The binder covers a surface of the target, a DUF3846 domain-containing protein from unclassified Caudoviricetes, that centres on an exposed strand edge, with a nonpolar patch to one side and acidic residues to the other. Every structure and outcome here comes from computational prediction, and no binding has been measured.

Target sequence: MTAQAKLLVVQPDGTAEVSTMNTDLATLKGIVGGFLEGLYAGDETFLLFNEEGKLKSLEPNHAADLVAADLVARNLGMKIAPWDVLAGPVIFCSVDEEGETRDVPGIALYAAAQLGLNLIEK

Starting minibinder, 94 residues: MAQIIRLKLINGELIPEIVEVPESEVSVPPRPPTRKAVAIAKRHSKRQVKRLGLEEGDYFDAVAAENSLNIHARRRSGAVVFKFRVLLRPEEIN

Here is the predicted structure of the unmutated complex.
Amino acid sequence: MTAQAKLLVVQPDGTAEVSTMNTDLATLKGIVGGFLEGLYAGDETFLLFNEEGKLKSLEPNHAADLVAADLVARNLGMKIAPWDVLAGPVIFCSVDEEGETRDVPGIALYAAAQLGLNLIEK
Amino acid sequence: MAQIIRLKLINGELIPEIVEVPESEVSVPPRPPTRKAVAIAKRHSKRQVKRLGLEEGDYFDAVAAENSLNIHARRRSGAVVFKFRVLLRPEEIN
Repeated sequence: MTAQAKLLVVQPDGTAEVSTMNTDLATLKGIVGGFLEGLYAGDETFLLFNEEGKLKSLEPNHAADLVAADLVARNLGMKIAPWDVLAGPVIFCSVDEEGETRDVPGIALYAAAQLGLNLIEK
Repeated sequence: MAQIIRLKLINGELIPEIVEVPESEVSVPPRPPTRKAVAIAKRHSKRQVKRLGLEEGDYFDAVAAENSLNIHARRRSGAVVFKFRVLLRPEEIN
């Protein structure tokens, strides 16, 4: 049985969608268009994106970079973004103590909205 | 040589050890692992075991950097199956 969670997906064109989806690895890989790479921006905030995004010249995702940087500041008190540029679609979610992918934290939705992204609920 | 954290799955538990690897195999300037870094690497890696379907003998290699732990999950063959980073304040890993 595949669990579901509310995910925020930010596209390189700045499109931001919030929808409930299956959280199996195949679904997540389909969203990013390839193999997954992860980033914990604090204990509750997890990002997933294409591992080969830069190597495959996927479009830079500046909107996701801004949301991620804002979340790092909010969650960790850091003004540092030690990643390169995020490329391609980026999934924002959380991971519970059992390792299950769970709903995007409210703080991430708030950060995206504060940065002017138009959150489209599906 | 650089020191990294290896977390090997043995009997359902991640068993940590410090291993030395050639510096050419590390893509970021490594820092010596602290006890705190090992604990953090273990906690976040444990959360990935189930979702990645890792089995006996599979392992994580974690490199401590200035503001992150850079972690690769590997099959016991050495093949990387997932890469992730845990962002940390310096006081959390020193």

The binder's fifth strand, including F82 to L87, pairs with the target backbone at G38 and Y40. Its first helix faces target Y40, D43 and E100, while its loops reach target L76 and M78. Each candidate is built from the template, meaning the best design so far, and compared with it.

## Candidate 1: R85Y

R85Y, in the pairing strand, ranks worse and is dropped. Tyrosine keeps the backbone pairing, but replaces arginine's salt bridge to target E37 with a hydrogen bond and loses the bond to the backbone of target P82. Arginine's reach and charge probably suit this spot better.

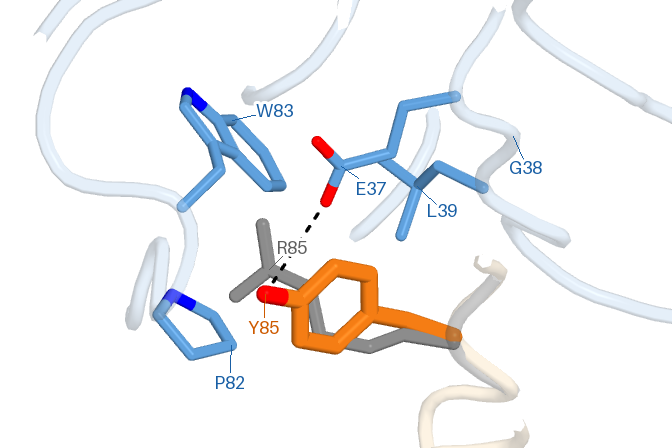
R85Y beside target E37, L39 and P82, with the old side chain gray, the new one orange and target residues blue. Only one of the repeated predictions is pictured each time, with dashes for its possible hydrogen bonds; the text follows the consensus of the predictions, so the two can differ.

## Candidate 2: R43Q and L88F

Together, R43Q and L88F are predicted to weaken binding, and neither is kept. In the helix, neutral glutamine gives up the salt bridge to target D43, and binder K50 also loses target E100. The loop phenylalanine only grazes target L76 and M78. Either change could be responsible.

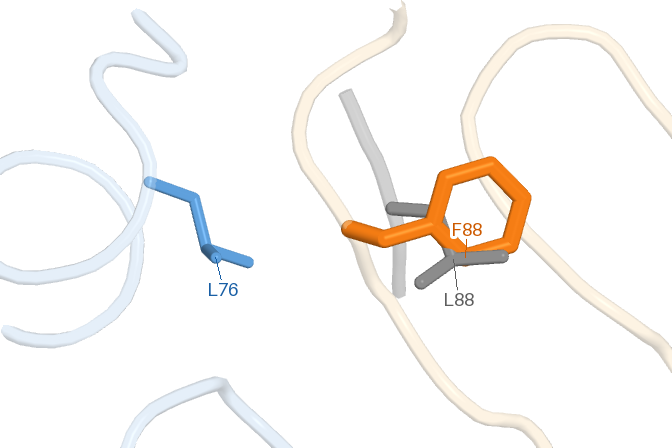
L88F near target L76.

## Candidate 3: K50N and R89W

K50N with R89W ranks worse, leaving the template as it is. Asparagine removes the helix's salt bridge to target E100. In the loop, tryptophan still bonds to the backbone of target L76, but its packing shifts from L76 to G77. Losing positive charge against an acidic target may hurt, though the two effects are not separated.

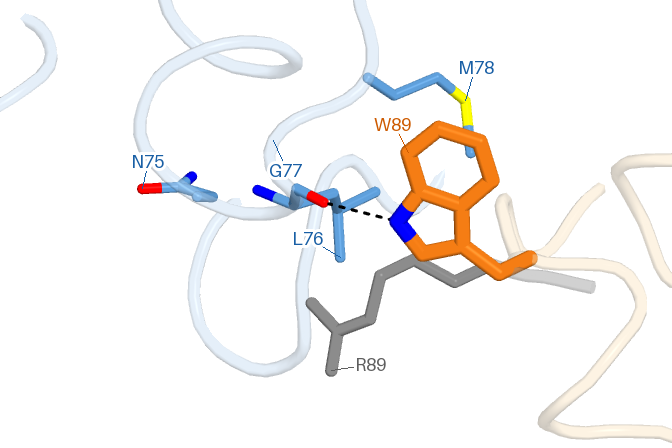
R89W alongside target N75 to M78.

## Candidate 4: I40V

I40V leaves the ranking about the same and is not adopted. Neither side chain makes a lasting target contact from this helix position, which may be why removing a methyl group matters little.

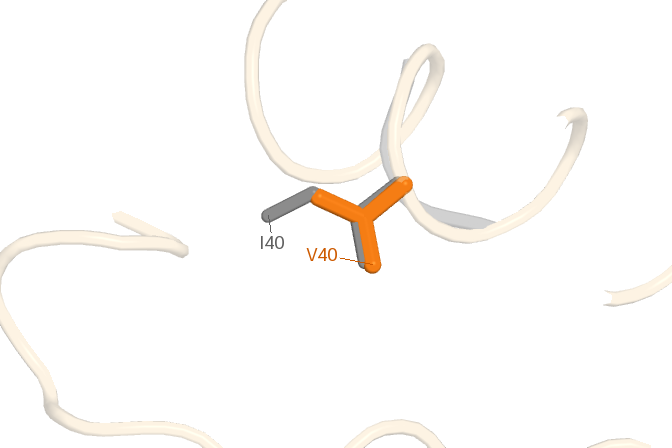
I40V, with no target residue near enough to draw.

## Candidate 5: L87I

L87I ranks better and becomes the template. Leucine at this strand position touches target L39, P82 and W83. Isoleucine trades W83 for V72 and L76 while keeping the backbone bond to target Y40. Branching closer to the backbone seems to fit this nonpolar patch better. Binder N67 also gains contact with target I80.

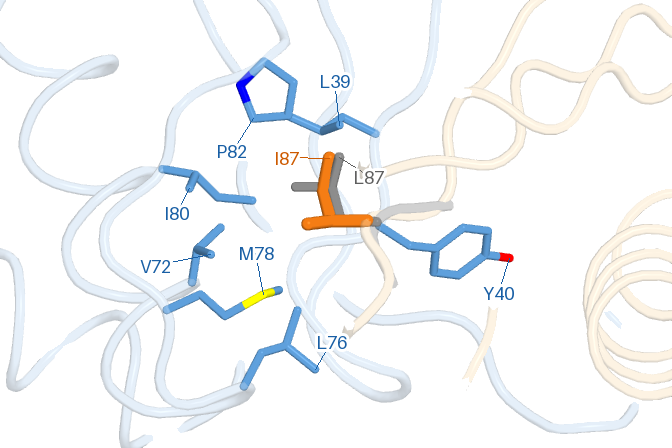
L87I among target L39, V72, L76 and P82.

## Candidate 6: K83R

With K83R, predicted binding is essentially unchanged, so lysine stays. Both residues pair with the backbone of target G38 and form a salt bridge with target E51. Arginine's added contact with target E37 brings no evident benefit.

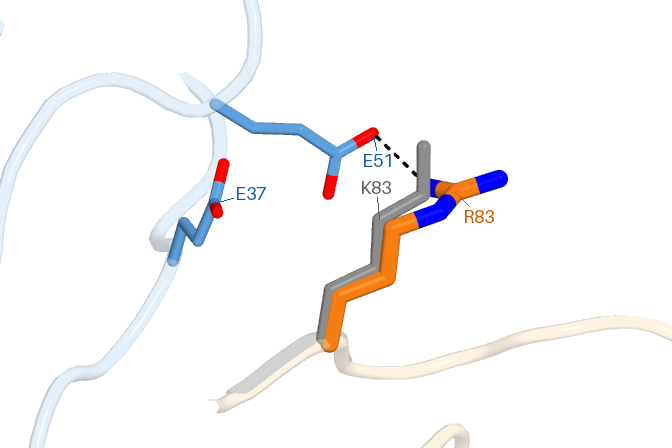
K83R with target E37 and E51.

## Candidate 7: I87T

I87T is predicted to weaken binding and is discarded. Threonine keeps the branched shape and adds a hydrogen bond to the backbone of target Y40, but no longer reaches target L39. The patch apparently values nonpolar bulk above that extra bond.

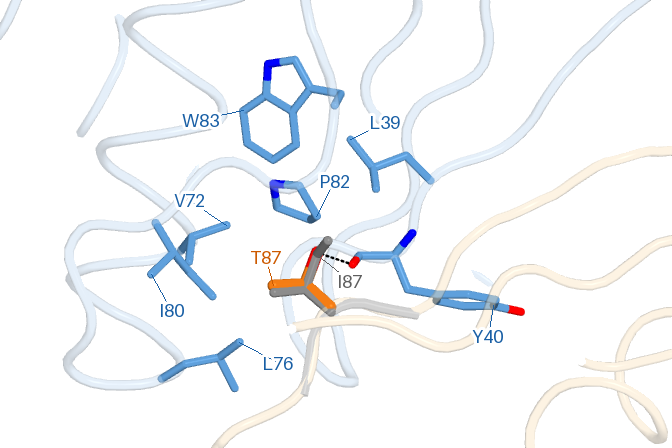
I87T amid target L39, Y40, V72 and L76.

## Candidate 8: L88F

On its own, L88F ranks worse, and leucine remains. Both side chains merely brush the target around M78. The losses lie elsewhere, including the salt bridges from binder K50 to target E100 and binder R85 to target E37. The ring may shift the binder's position, but its own contacts do not explain the result.

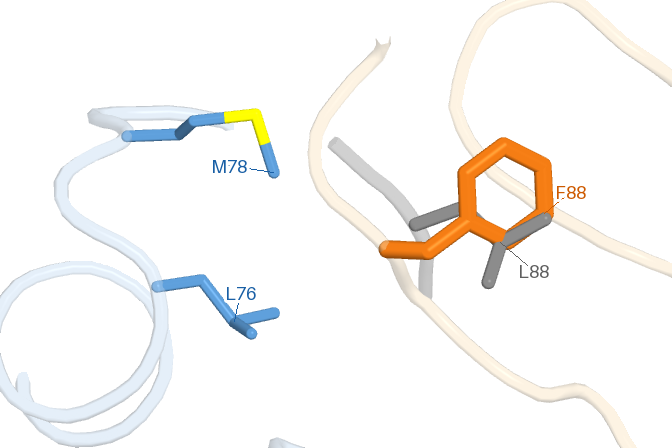
L88F next to target L76 and M78.

## Candidate 9: H44F

H44F is predicted to strengthen binding and joins L87I in the template. Histidine in the helix rests against target Y40, whereas phenylalanine meets both Y40 and D43. Binder R47 gains a salt bridge to that aspartate, although binder R85 loses its bridge to target E37. A larger, less polar ring plausibly covers the tyrosine better.

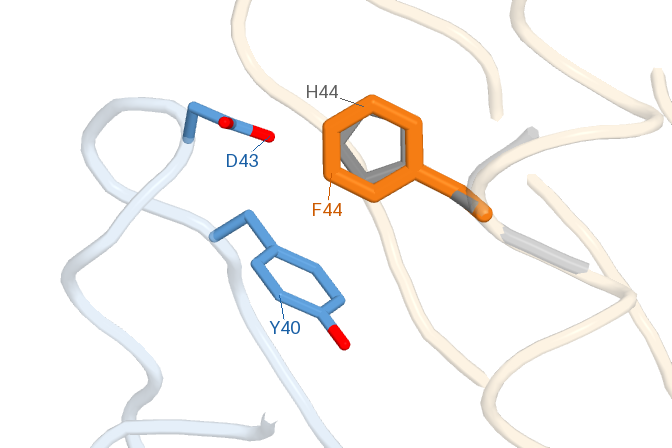
H44F with target Y40 and D43.

## Candidate 10: Q48L and I87N

The combination of Q48L and I87N ranks far worse and is dropped. Leucine cannot make glutamine's hydrogen bond from the helix to target Y40. Asparagine loses the strand's backbone bond to that same residue, along with contacts to target L39, L76 and P82. A polar group in the nonpolar patch is a likely cost, as with I87T, but neither change is isolated.

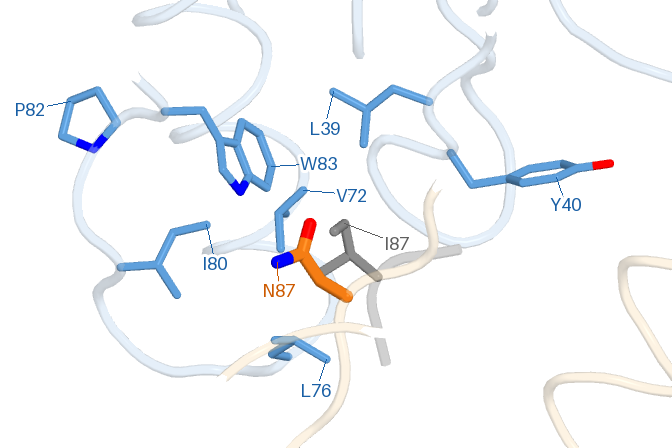
I87N with target L39, Y40, V72 and W83.

## Candidate 11: R47Y and F84M

Predicted binding weakens with R47Y and F84M, so the template stands. Tyrosine forfeits the helix arginine's salt bridges to target D43 and E97 and lies against G99 and E100 instead. On the strand, methionine leaves target Y40 for F46. The lost charge, the lost aromatic contact or both may account for this.

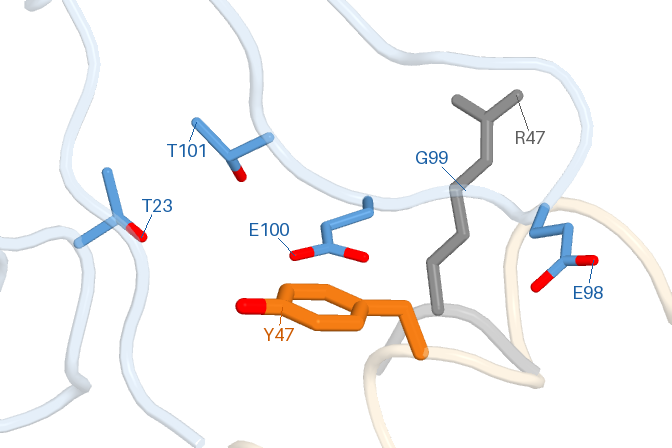
R47Y near target E98 to T101, with the old binder laid onto the new pose.

## Candidate 12: R51V and F84E

R51V plus F84E ranks worse, and both are set aside. In the helix, valine touches target G99 but lacks arginine's hydrogen bonds to G99 and T101. Glutamate loses contact with target Y40, as methionine does at this position. That hints at a role for the ring of binder F84, although it is never changed alone.

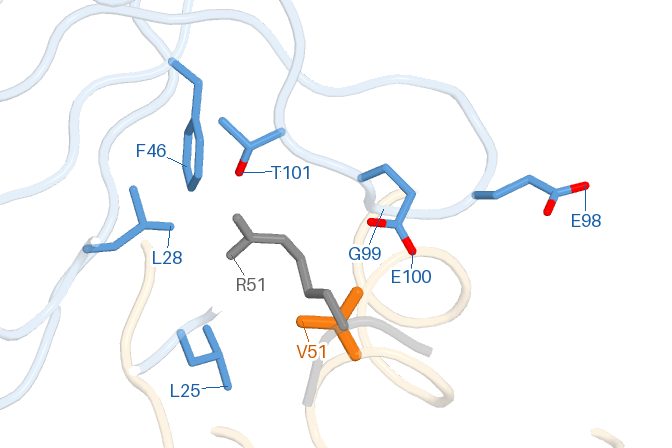
R51V with target L25, G99 and T101.

## Candidate 13: R85E and I87H

R85E and I87H together are predicted to weaken binding greatly, and neither carries forward. Glutamate preserves the strand pairing but loses the bond to target P82 and brings negative charge near target E37. Histidine gives up target L39, L76 and P82 and the backbone bond to Y40. Repulsion and a poor fit in the patch could both contribute.

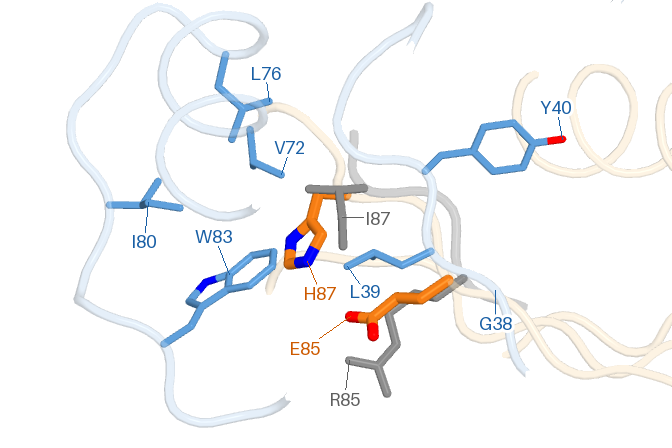
R85E and I87H with target G38 to Y40, V72 and W83.

## Candidate 14: R89I

The loop change R89I ranks worse, so arginine is retained. Isoleucine still touches target L76 but loses the hydrogen bond to its backbone and the contact with target M78. It is probably too short for this site, and its side chain cannot donate a hydrogen bond.

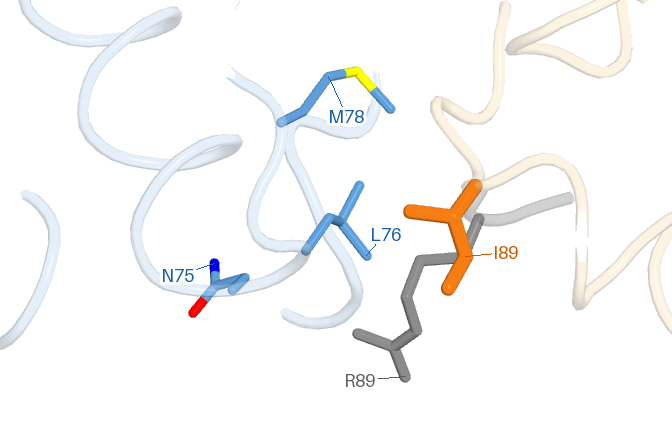
R89I beside target N75, L76 and M78.

## Candidate 15: Q48E and N70D

Q48E with N70D ranks better, and both enter the template. Glutamate loses the hydrogen bond to target Y40 and only skims Y40 and F46. Binder position 70, in the fourth strand, has no persistent target contact before or after. Elsewhere, binder R43 gains a salt bridge to target E97, and binder R47 settles against target Y40 and G99. The helix may sit better, but the changed residues' own contacts offer no explanation, and neither can take the credit alone.

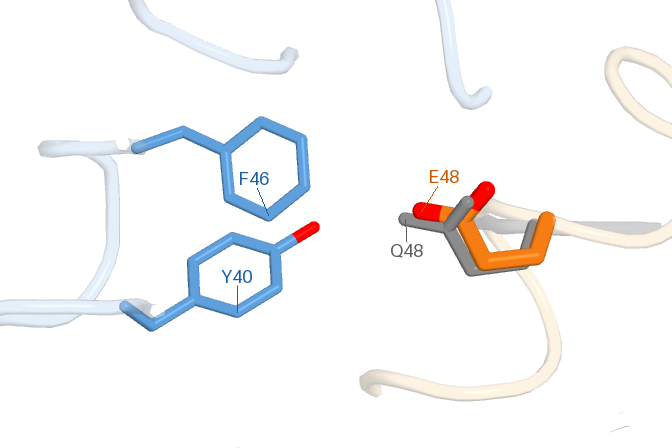
Q48E near target Y40 and F46.

## Candidate 16: N67F

N67F ranks about level with the template and is not kept. The loop asparagine touches target I80, and phenylalanine extends that contact to M78. Extra nonpolar surface here seems to add little.

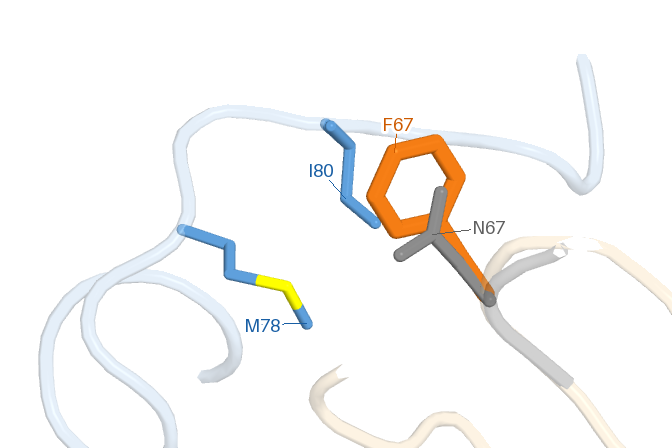
N67F with target M78 and I80.

## The resulting design

The best design overall is candidate 15, which carries H44F, Q48E, N70D and L87I. It ranks far better than the starting design, and its interface is predicted with confidence.

Final sequence: MAQIIRLKLINGELIPEIVEVPESEVSVPPRPPTRKAVAIAKRFSKREVKRLGLEEGDYFDAVAAENSLDIHARRRSGAVVFKFRVILRPEEIN

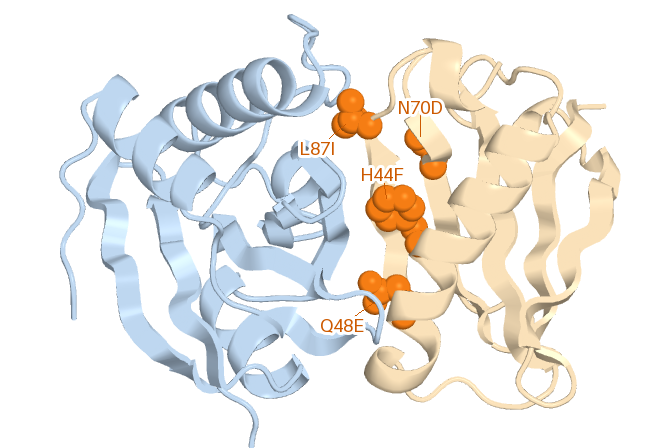
The final complex, with the target pale blue, the binder pale orange and side chains that differ from the start as orange spheres.

The predictions favor a binder whose strand pairs with target G38 and Y40 through positions 83, 85 and 87. Isoleucine is the best residue tried at 87, where it meets target L39, V72, L76 and P82, and every candidate with a polar residue there ranks worse. Arginine is preferred at 85, while lysine and arginine serve about equally at 83. Around target Y40, the favored surface is nonpolar and largely aromatic, made of binder F44, F84 and V86. Binder F82 covers target L36, F46 and L48, although it and V86 are never varied.

Facing target D43, E97 and E100, the predictions favor long, positive side chains at binder 43, 47 and 50, with the caution that each is changed only in a pair. Binder E48 and D70 are likewise supported only together. In the loop, arginine at 89 suits target L76 and M78. The changes to avoid, on these predictions, are polar residues at 87, phenylalanine at 88, removal of the arginines at 85 and 89 and, less certainly, loss of the ring at 84 or of the helix's positive charges.